Interviewer: Which surface of the target does this binder cover?

Designer: A largely helical face of Ribonuclease P protein component 2 from Pyrococcus horikoshii, where hydrophobic side chains lie beside glutamates and a short loop. The binder is an antibody Fv. Nothing here is measured; the structures and outcomes all come from computational prediction.

Interviewer: The target sequence is: MMRKLKTLPPTLRDKNRYIAFEIISDGDFTKDEVKELIWKSSLEVLGETGTAIVKPWLIKFDPNTKTGIVRCDREYVEYLRFALMLVSEFNGKRLIIRTLGVSGTIKRLKRKFLAKYGWK

The starting binder is: VH: EVQLVQSGAEVKKPGSSVKVSCKASGGEFRFSNISWVRQAPGQGLEWMGGIVLLLDFANYAQKFQGRVTITADESTSTAYMELSSLRSEDTAVYYCAREVHANGPLRFPSWGQGTLVTVSS VL: NFMLTQPHSVSESPGKTVTISCTRSSGDISSFFVYWYQQRPGSAPTTVIYRNDKRPSGVPDRFSGSIDSSSNSASLTISGLKTEDEADYYCQSLDSEVGTTVFGGGTKLTVL

Backbone model:
Amino acid sequence: MMRKLKTLPPTLRDKNRYIAFEIISDGDFTKDEVKELIWKSSLEVLGETGTAIVKPWLIKFDPNTKTGIVRCDREYVEYLRFALMLVSEFNGKRLIIRTLGVSGTIKRLKRKFLAKYGWK
Amino acid sequence: EVQLVQSGAEVKKPGSSVKVSCKASGGEFRFSNISWVRQAPGQGLEWMGGIVLLLDFANYAQKFQGRVTITADESTSTAYMELSSLRSEDTAVYYCAREVHANGPLRFPSWGQGTLVTVSS
Amino acid sequence: NFMLTQPHSVSESPGKTVTISCTRSSGDISSFFVYWYQQRPGSAPTTVIYRNDKRPSGVPDRFSGSIDSSSNSASLTISGLKTEDEADYYCQSLDSEVGTTVFGGGTKLTVL
């Protein structure tokens, strides 16, 4: 870790993880729809308190490739991935959410898992 | 149907501990949030802490941090609240409340019947 | 940390409508769900409103919940008041910073 990290607790700086995902569907989705379906899935699996702890947050979504980035608490990545796997329908549109990979930074996540979808 | 049955009333001496149980039926136990809430005589509801069962994550009100422990046993569908270093002001009715977050009519908090804990010498 | 402030008591006649307010001291009331509980003397609380405005099965449709972002408050409205509605009412919401829960101080409803 860098010299800047000596003045901050490591746990405060490294609390996040980023999940790259793809929506597989015949239908199209807006960023707002994806934000809502992630939120609803987290509530159904984890409850409001669990969602507050896991802290899912849609960073970005490309409606053309149906790929995106969601952030969560580093301790609870697998629980958010589980919630996403259970999604099968939203607004009358059938879908599957496939997780492409996980990283501690958005830069590494894009390079490893999203570059093939045209992400920079 | 969701039901919560709590253990019976207890009389305790100052400085001791009490452990109250809350047995749940109905819905998937692991997809529950269980809260412990107390009510001193003539007073309002006071949240003590809760557990998110799927995450095995317990969280406590700052007032009770260090004195309260909330646990659960999935095999018996039972949650527990243990309060240590009891004082006379801990005399209260202790409730558990359960919210099942899966779809259906079980998505609202259901309350146990309450457990009176009396702390006296 | 935040507080939920309720009036200490409200009263109204049978058949009329009462509204019980729940004002959040800091943070946005709409950030997390508000719940409403009814407690009759000597009884455990029961849920009358969950997730801001939803009624459990068995709760009469004369009970309703709402959120007002401009006043940073939630409201429980009971229309067509009946004598059995006489009880204490509590609101509850989540503290986003730590995932802890806050109850309002409670409101005693008297039906005259």
């Amino acid at each position: 870790m860098m010299r800047k990290l000596k003045t901050l607790p490591p746990t405060l700086r490294d609390k996040n993880r980023y999940i790259a995902f793809e929506i597989i569907s015949d239908g199209d989705f807006t960023k707002d729809e994806v934000k809502e379906l992630i939120w609803k899935s987290s509530l159904e699996v984890l409850g409001e308190t669990g969602t507050a702890i896991v802290k899912p947050w849609l960073i970005k979504f490309d409606p053309n490739t149906k790929t995106g980035i969601v952030r969560c608490d580093r301790e609870y990545v697998e629980y958010l991935r589980f919630a996403l796997m259970l999604v099968s329908e939203f607004n009358g549109k059938r879908l599957i959410i496939r997780t492409l990979g996980v990283s501690g930074t958005i830069k590494r996540l894009k390079r490893k898992f999203l570059a093939k979808y045209g992400w920079k | 149907e969701v039901q919560l049955v709590q253990s019976g009333a207890e009389v305790k001496k100052p400085g001791s501990s009490v452990k109250v149980s809350c047995k749940a039926s109905g819905g998937e136990f692991r997809f529950s949030n269980i809260s412990w809430v107390r009510q001193a005589p003539g007073q309002g509801l006071e949240w003590m802490g809760g557990i998110v069962l799927l995450l095995d994550f317990a969280n406590y009100a700052q007032k009770f941090q260090g004195r309260v422990t909330i646990t659960a046993d999935e095999s018996t569908s039972t949650a527990y609240m243990e309060l240590s270093s009891l004082r006379s002001e801990d005399t209260a009715v202790y409730y558990c409340a359960r919210e099942v977050h899966a779809n259906g009519p079980l998505r609202f908090p259901s309350w146990g019947q309450g457990t009176l804990v009396t702390v006296s010498s | 940390n935040f507080m939920l402030t309720q009036p200490h008591s409200v009263s109204e006649s049978p058949g009329k409508t009462v509204t019980i307010s729940c004002t959040r001291s800091s943070g946005d009331i709409s950030s997390f769900f508000v719940y409403w509980y009814q407690q009759r003397p000597g009884s455990a609380p029961t849920t009358v409103i969950y997730r801001n405005d939803k009624r459990p099965s068995g709760v009469p449709d004369r009970f309703s919940g709402s959120i007002d972002s401009s006043s940073n408050s939630a409201s429980l409205t009971i229309s067509g008041l009946k004598t059995e509605d006489e009880a204490d009412y509590y609101c509850q919401s989540l503290d986003s910073e730590v995932g802890t829960t806050v109850f309002g101080g409670g409101t005693k409803l008297t039906v005259l």

How do they meet?

Designer: H: marks the heavy chain, L: the light chain, and target residues have no prefix. Numbering is sequential along each chain, not an antibody scheme. In CDR-H2, H:V52 rests on T49 and G50, H:L54 on Y79, H:F57 on I53, and H:L55 on I53, V54, Y76 and Y79. In CDR-H3, H:H101 lies along V45, L46 and G47. From the light chain, L:F32, L:F33 and L:L94 gather around E48.

Interviewer: Which better describes the H:V52->L + L:F33->R candidate, a stronger binder than the start or a weaker one?

Designer: Neither; it is predicted to bind equivalently, so the start remains the incumbent, our best so far. The arginine in CDR-L1 keeps the phenylalanine's contacts with L43 and E48, adding salt bridges to E44 and E48 and a hydrogen bond to the L43 backbone. The leucine, however, only grazes T49 and G50. A gain and a loss may cancel, but the pair cannot establish that.

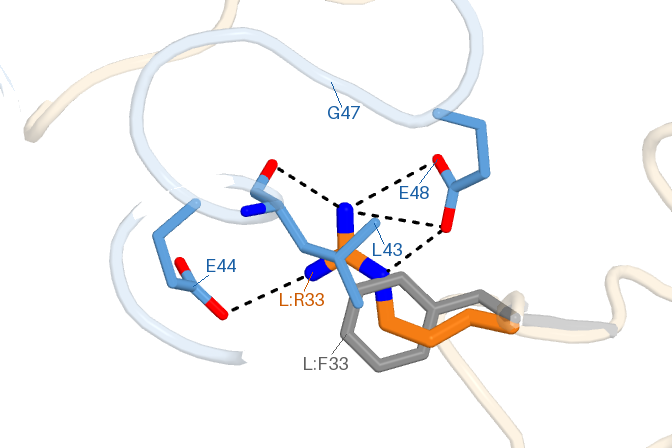
L:F33->R, with the old binder laid onto the new pose, showing the old side chain in gray, the new in orange, and target L43, E44, G47 and E48 in blue. Throughout, dashed lines are the polar contacts of just the one model drawn; only those that persist from model to model count as bonds in the text.

Interviewer: Could L:F33->R + L:L94->I give the binder a tighter hold?

Designer: No, the predicted hold is slightly looser. This time the arginine merely lies against E48, with no salt bridges, and the phenylalanine's L43 contact and backbone hydrogen bond to E48 are gone. In CDR-L3, isoleucine touches E48 as leucine does. Arginine's charge pairing here looks unreliable.

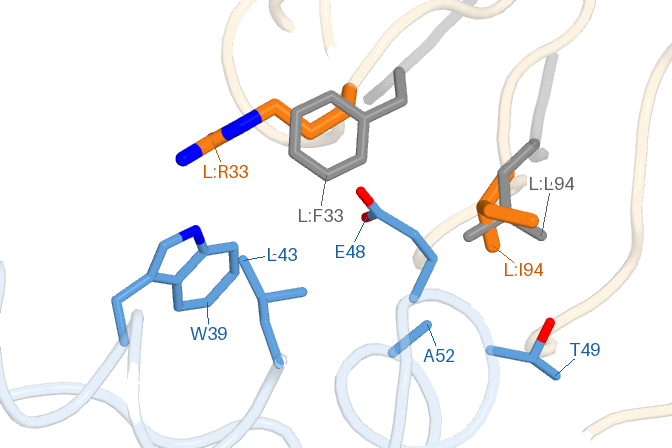
L:F33->R + L:L94->I beside target W39, L43, E48, T49 and A52.

Interviewer: Can H:F57->Y be regarded as beneficial for engaging the target?

Designer: No, it is inconsequential in the model. Either ring rests on I53, and the added hydroxyl finds no hydrogen bond partner on the target.

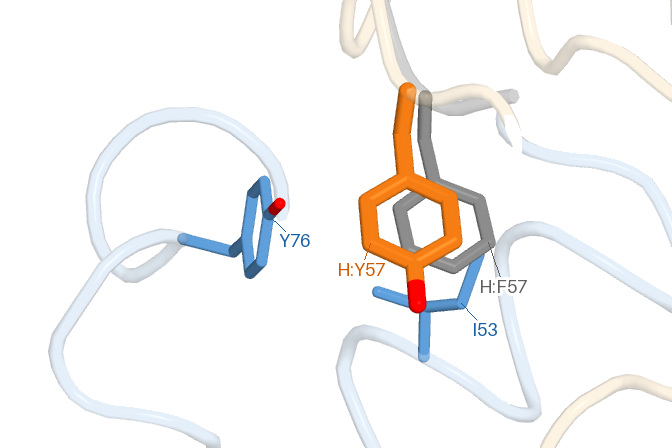
H:F57->Y with target I53 and Y76.

Interviewer: Does L:F33->T weaken or strengthen the grip?

Designer: It weakens the predicted grip. Threonine touches E48 and hydrogen bonds to it, but loses the L43 contact and the bond from its own backbone to E48. A small polar side chain probably cannot span the surface that the ring covers.

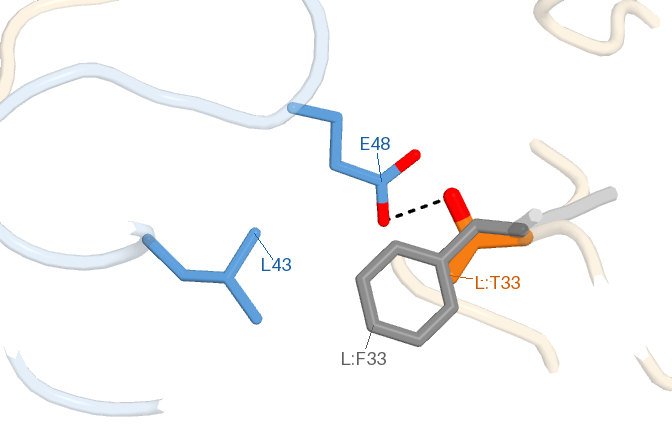
L:F33->T with target L43 and E48.

Interviewer: Is the H:H101->V candidate a stronger binder than the incumbent, or a weaker one?

Designer: A far weaker one, by prediction. Histidine hydrogen bonds to the backbone of V45 and L46, which valine's hydrocarbon side chain cannot do. That may be the cause, but the model finds no trustworthy placement for this binder, so its contacts cannot be read.

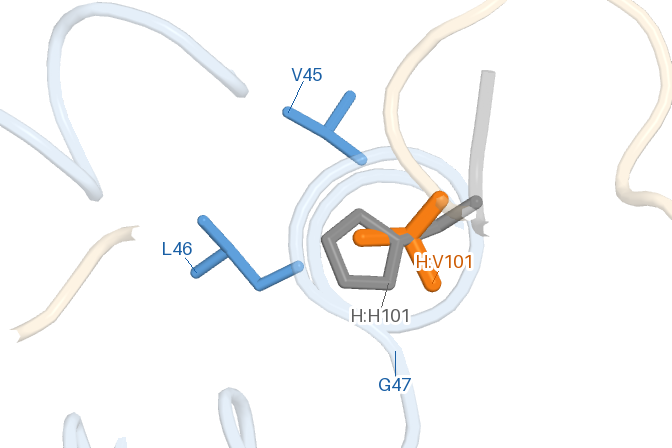
H:H101->V near target V45, L46 and G47, with the old binder laid onto the new pose.

Interviewer: Could L:G99->V tighten the hold?

Designer: Yes, the computed hold is tighter, and this becomes the incumbent. Glycine in CDR-L3 only brushes T49, whereas valine settles against I53. Covering more of that hydrophobic side chain plausibly explains the gain, even though H:V52 loses touch with G50.

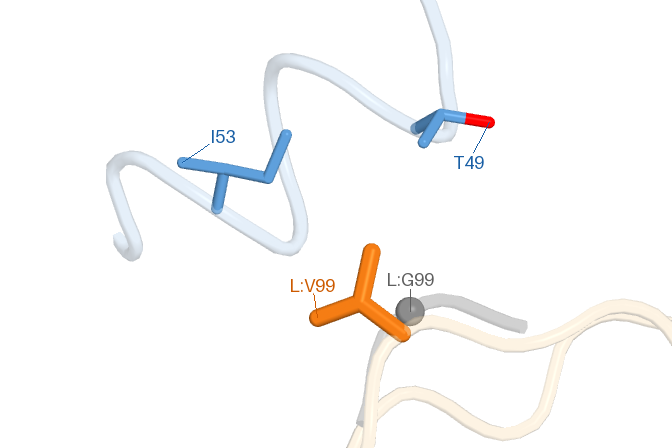
L:G99->V with target T49 and I53.

Interviewer: Can H:F57->K + L:S31->R be counted as beneficial?

Designer: Yes, it is predicted to be beneficial, and both swaps join the incumbent. Lysine keeps the ring's contact with I53, while neither serine nor arginine at the CDR-L1 position steadily touches the target. Extra positive charge may suit a face bearing E44 and E48, but the contacts offer no clear explanation, and neither swap can take the credit alone.

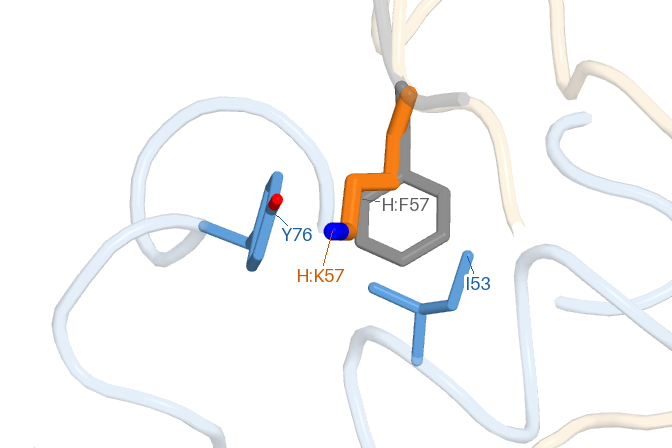
H:F57->K with target I53 and Y76.

Interviewer: Does H:G104->K weaken the grip or strengthen it?

Designer: Neither; the modelled grip is essentially unchanged, so glycine stays. This CDR-H3 position goes from having no stable contact to forming a salt bridge with E44. Such a bridge may repay little more than the cost of taking water away from the charges.

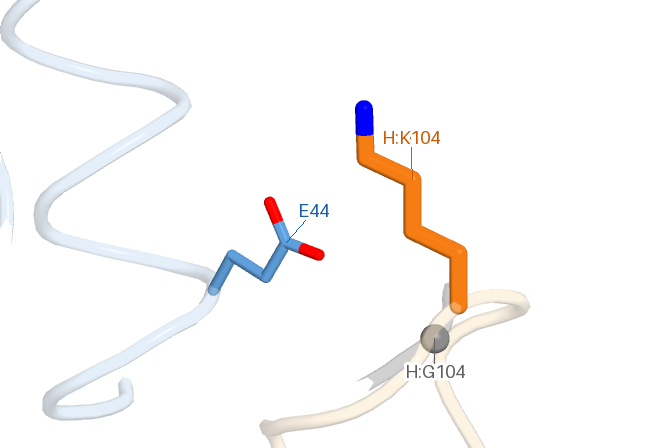
H:G104->K with target E44.

Interviewer: Does H:L54->A make a stronger binder or a weaker one?

Designer: Neither; it is expected to bind equivalently. Leucine's contact with Y79 gives way to alanine's with V45, and elsewhere H:N103 gains a hydrogen bond to E44. The interface seems able to adjust to the smaller side chain, but the incumbent keeps leucine.

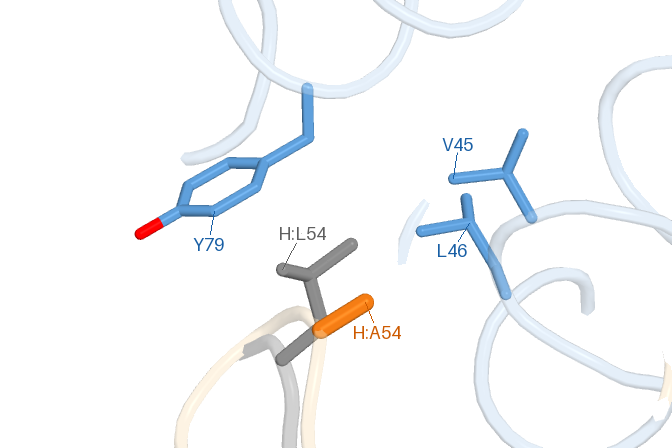
H:L54->A among target V45, L46 and Y79.

Interviewer: Could H:H101->W give a tighter hold?

Designer: No, the prediction is a looser hold. Tryptophan hydrogen bonds to the backbone of E44 and V45 and extends histidine's packing to E44. But H:V52 comes away from G50, H:L55 from V54, and L:F32 from E48. The larger ring appears to fit at the expense of other loops.

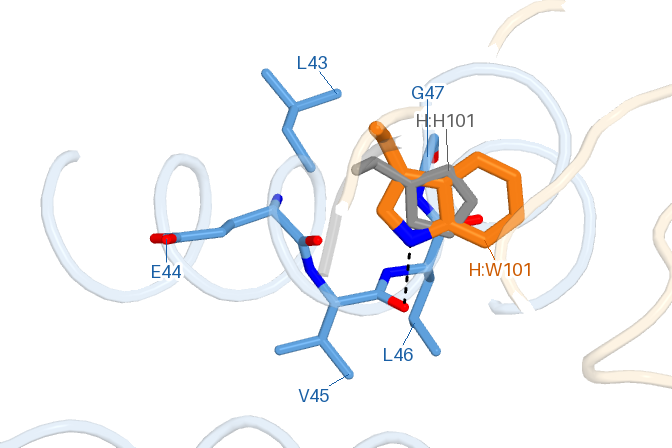
H:H101->W along target L43 through G47.

Interviewer: Is L:F32->K beneficial for engagement?

Designer: Yes, it is computed to be beneficial, and it enters the incumbent. Both side chains lie against E48 from CDR-L1. A flexible, positive residue is plausibly a better neighbour for glutamate than a hydrophobic ring, although no salt bridge appears.

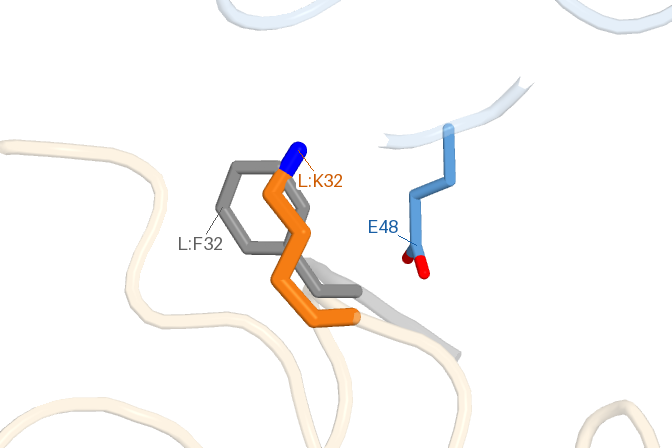
L:F32->K with target E48.

Interviewer: Would H:N59->Y + L:K32->H weaken or strengthen the grip?

Designer: Neither; the predicted grip is about the same, and the incumbent stands. In CDR-H2, asparagine's faint touch on I53 becomes tyrosine packing against T49, while histidine scarcely reaches E48. The effects could offset each other, or both could be small.

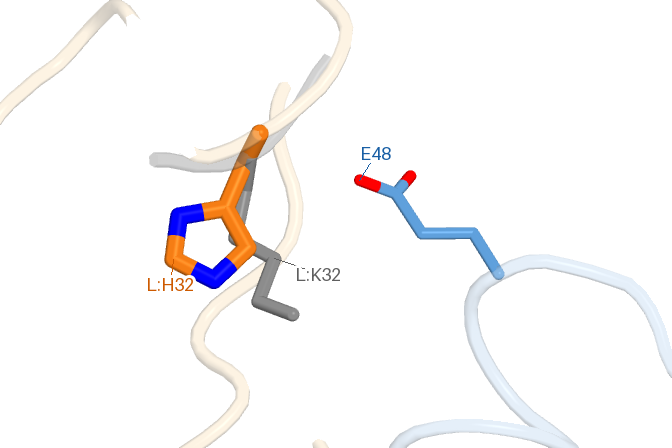
L:K32->H with target E48.

Interviewer: Which describes H:V52->Q, a stronger binder or a weaker one?

Designer: A weaker one in the model. Glutamine hydrogen bonds to the L46 backbone and touches G50 and I53, but gives up valine's contact with T49. The backbone hydrogen bond between H:A102 and E44 also disappears. This spot seems better suited to a compact nonpolar residue.

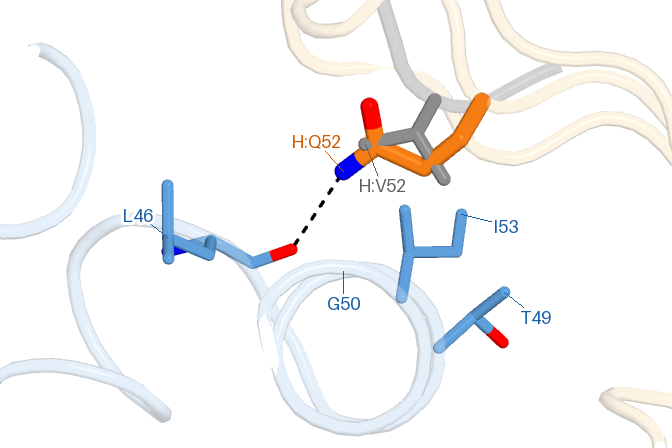
H:V52->Q among target L46, T49, G50 and I53.

Interviewer: Could H:V100->N + L:K32->N tighten the hold?

Designer: No, the expected hold stays similar, and neither swap is kept. The CDR-H3 position has no lasting target contact with either residue. L:N32 replaces lysine's packing on E48 with a hydrogen bond, hinting that positive charge is optional there.

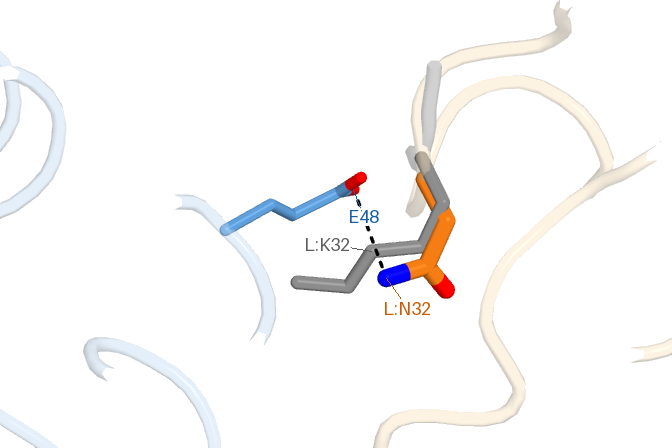
L:K32->N with target E48.

Interviewer: Can H:H101->T + L:K32->A be regarded as beneficial?

Designer: No, it is predicted to be inconsequential, so the incumbent stays. Histidine here hydrogen bonds to the backbone of E44, V45 and G47. Threonine retains the V45 bond and still lies against L46 and G47, while alanine hardly meets E48. Threonine is shaped much like valine, so its hydroxyl may explain why it is tolerated, though those candidates also differ elsewhere.

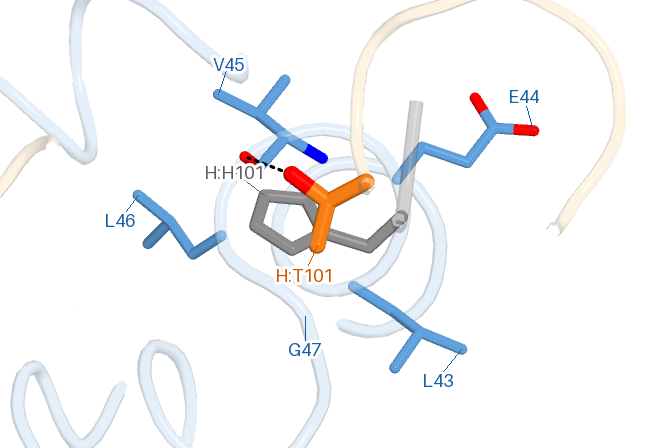
H:H101->T along target L43 through G47.

Interviewer: Does H:R107->A + L:K32->G weaken or strengthen the grip?

Designer: Neither; the computed grip is essentially unchanged, and the pair is set aside. Neither arginine nor alanine at this CDR-H3 position holds a steady contact here, and glycine only skims E48. With so many replacements for L:K32 tolerated, its earlier gain may owe more to removing phenylalanine than to adding lysine, although each comes with a second swap.

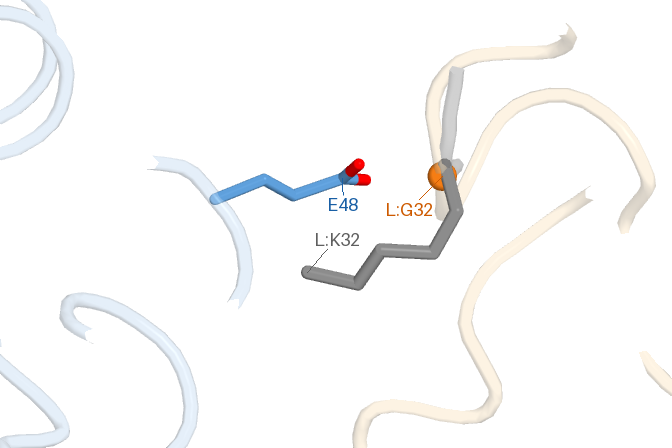
L:K32->G with target E48.

Interviewer: Is the H:A102->L candidate a stronger binder or a weaker one?

Designer: A slightly stronger one by prediction, and it becomes the incumbent. Leucine preserves alanine's backbone-to-backbone hydrogen bond with E44 and reaches from CDR-H3 onto V45, F82 and L86. Covering that hydrophobic patch is the likely source of the modest gain.

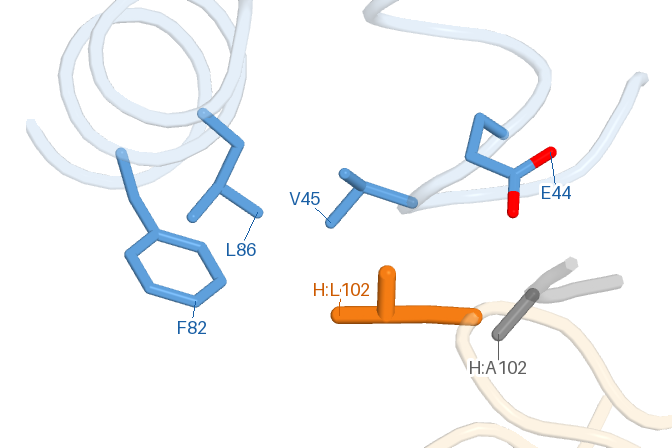
H:A102->L with target E44, V45, F82 and L86.

Interviewer: Could H:L102->Y give a tighter hold?

Designer: No, the modelled hold stays similar, and leucine remains. Tyrosine still covers V45 and L86 but loses F82 and the backbone bond to E44, while H:H101 gains a bond to the V45 backbone. The patch appears to accept a ring without rewarding it.

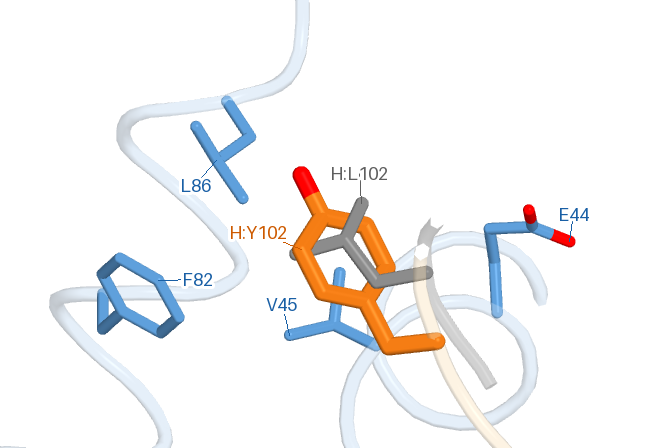
H:L102->Y with target E44, V45, F82 and L86.

Interviewer: Is H:H101->N beneficial for engaging the target?

Designer: No, its predicted effect is inconsequential, so histidine stays. In this incumbent, histidine simply rests on L46 and G47. Asparagine touches V45 and L46 and hydrogen bonds to the L46 backbone, consistent with a site that suits polar side chains of modest size.

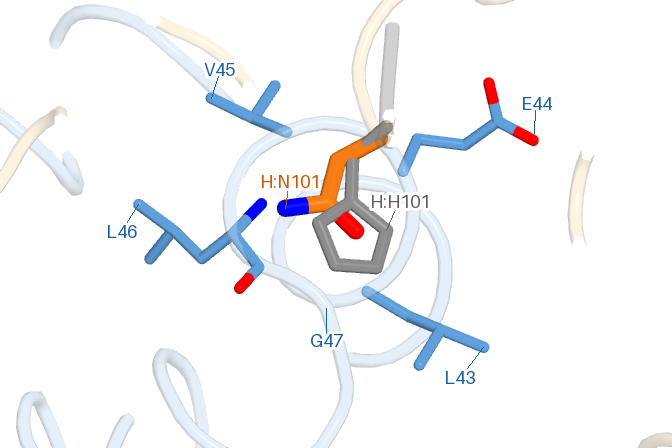
H:H101->N along target L43 through G47.

Interviewer: Which design is best overall?

Designer: The one carrying H:F57->K + H:A102->L + L:S31->R + L:F32->K + L:G99->V. It is predicted to bind far better than the start, and its interface is modelled with confidence.

Its sequence is: VH: EVQLVQSGAEVKKPGSSVKVSCKASGGEFRFSNISWVRQAPGQGLEWMGGIVLLLDKANYAQKFQGRVTITADESTSTAYMELSSLRSEDTAVYYCAREVHLNGPLRFPSWGQGTLVTVSS VL: NFMLTQPHSVSESPGKTVTISCTRSSGDISRKFVYWYQQRPGSAPTTVIYRNDKRPSGVPDRFSGSIDSSSNSASLTISGLKTEDEADYYCQSLDSEVVTTVFGGGTKLTVL

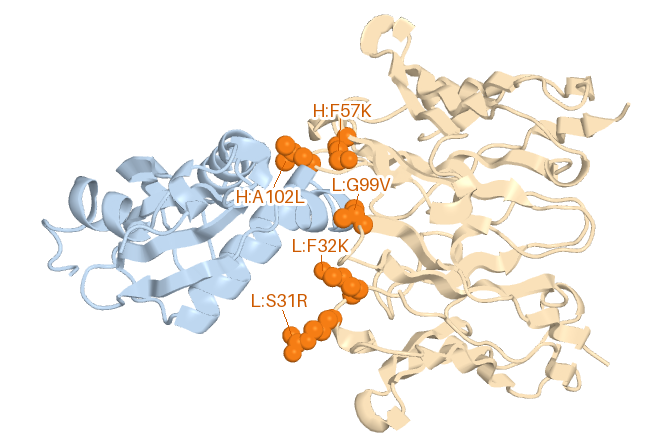
The whole final complex, with the target pale blue, the binder pale orange, and side chains that differ from the start as orange spheres.

Interviewer: What does this target want from a binder?

Designer: The predictions favor hydrophobic cover around I53. H:V52, H:L55 and L:V99 converge there, with H:L55 also reaching V54, Y76 and Y79, though no swap tests that residue. H:L102 adds a little on V45, F82 and L86. Between these areas, along L46 and G47, they favor a modestly sized polar residue at H:H101, where asparagine also serves, as does threonine in a paired swap.

Around E48, they favor keeping the ring of L:F33, which spans W39, L43 and E48 in the best design, and having lysine or a smaller residue next door at L:K32. H:K57 and L:R31 help as a pair, but a new salt bridge to the glutamates does not by itself promise better predicted binding. The choices to avoid are valine or tryptophan at H:H101, glutamine at H:V52, threonine at L:F33, and a return to phenylalanine at L:K32.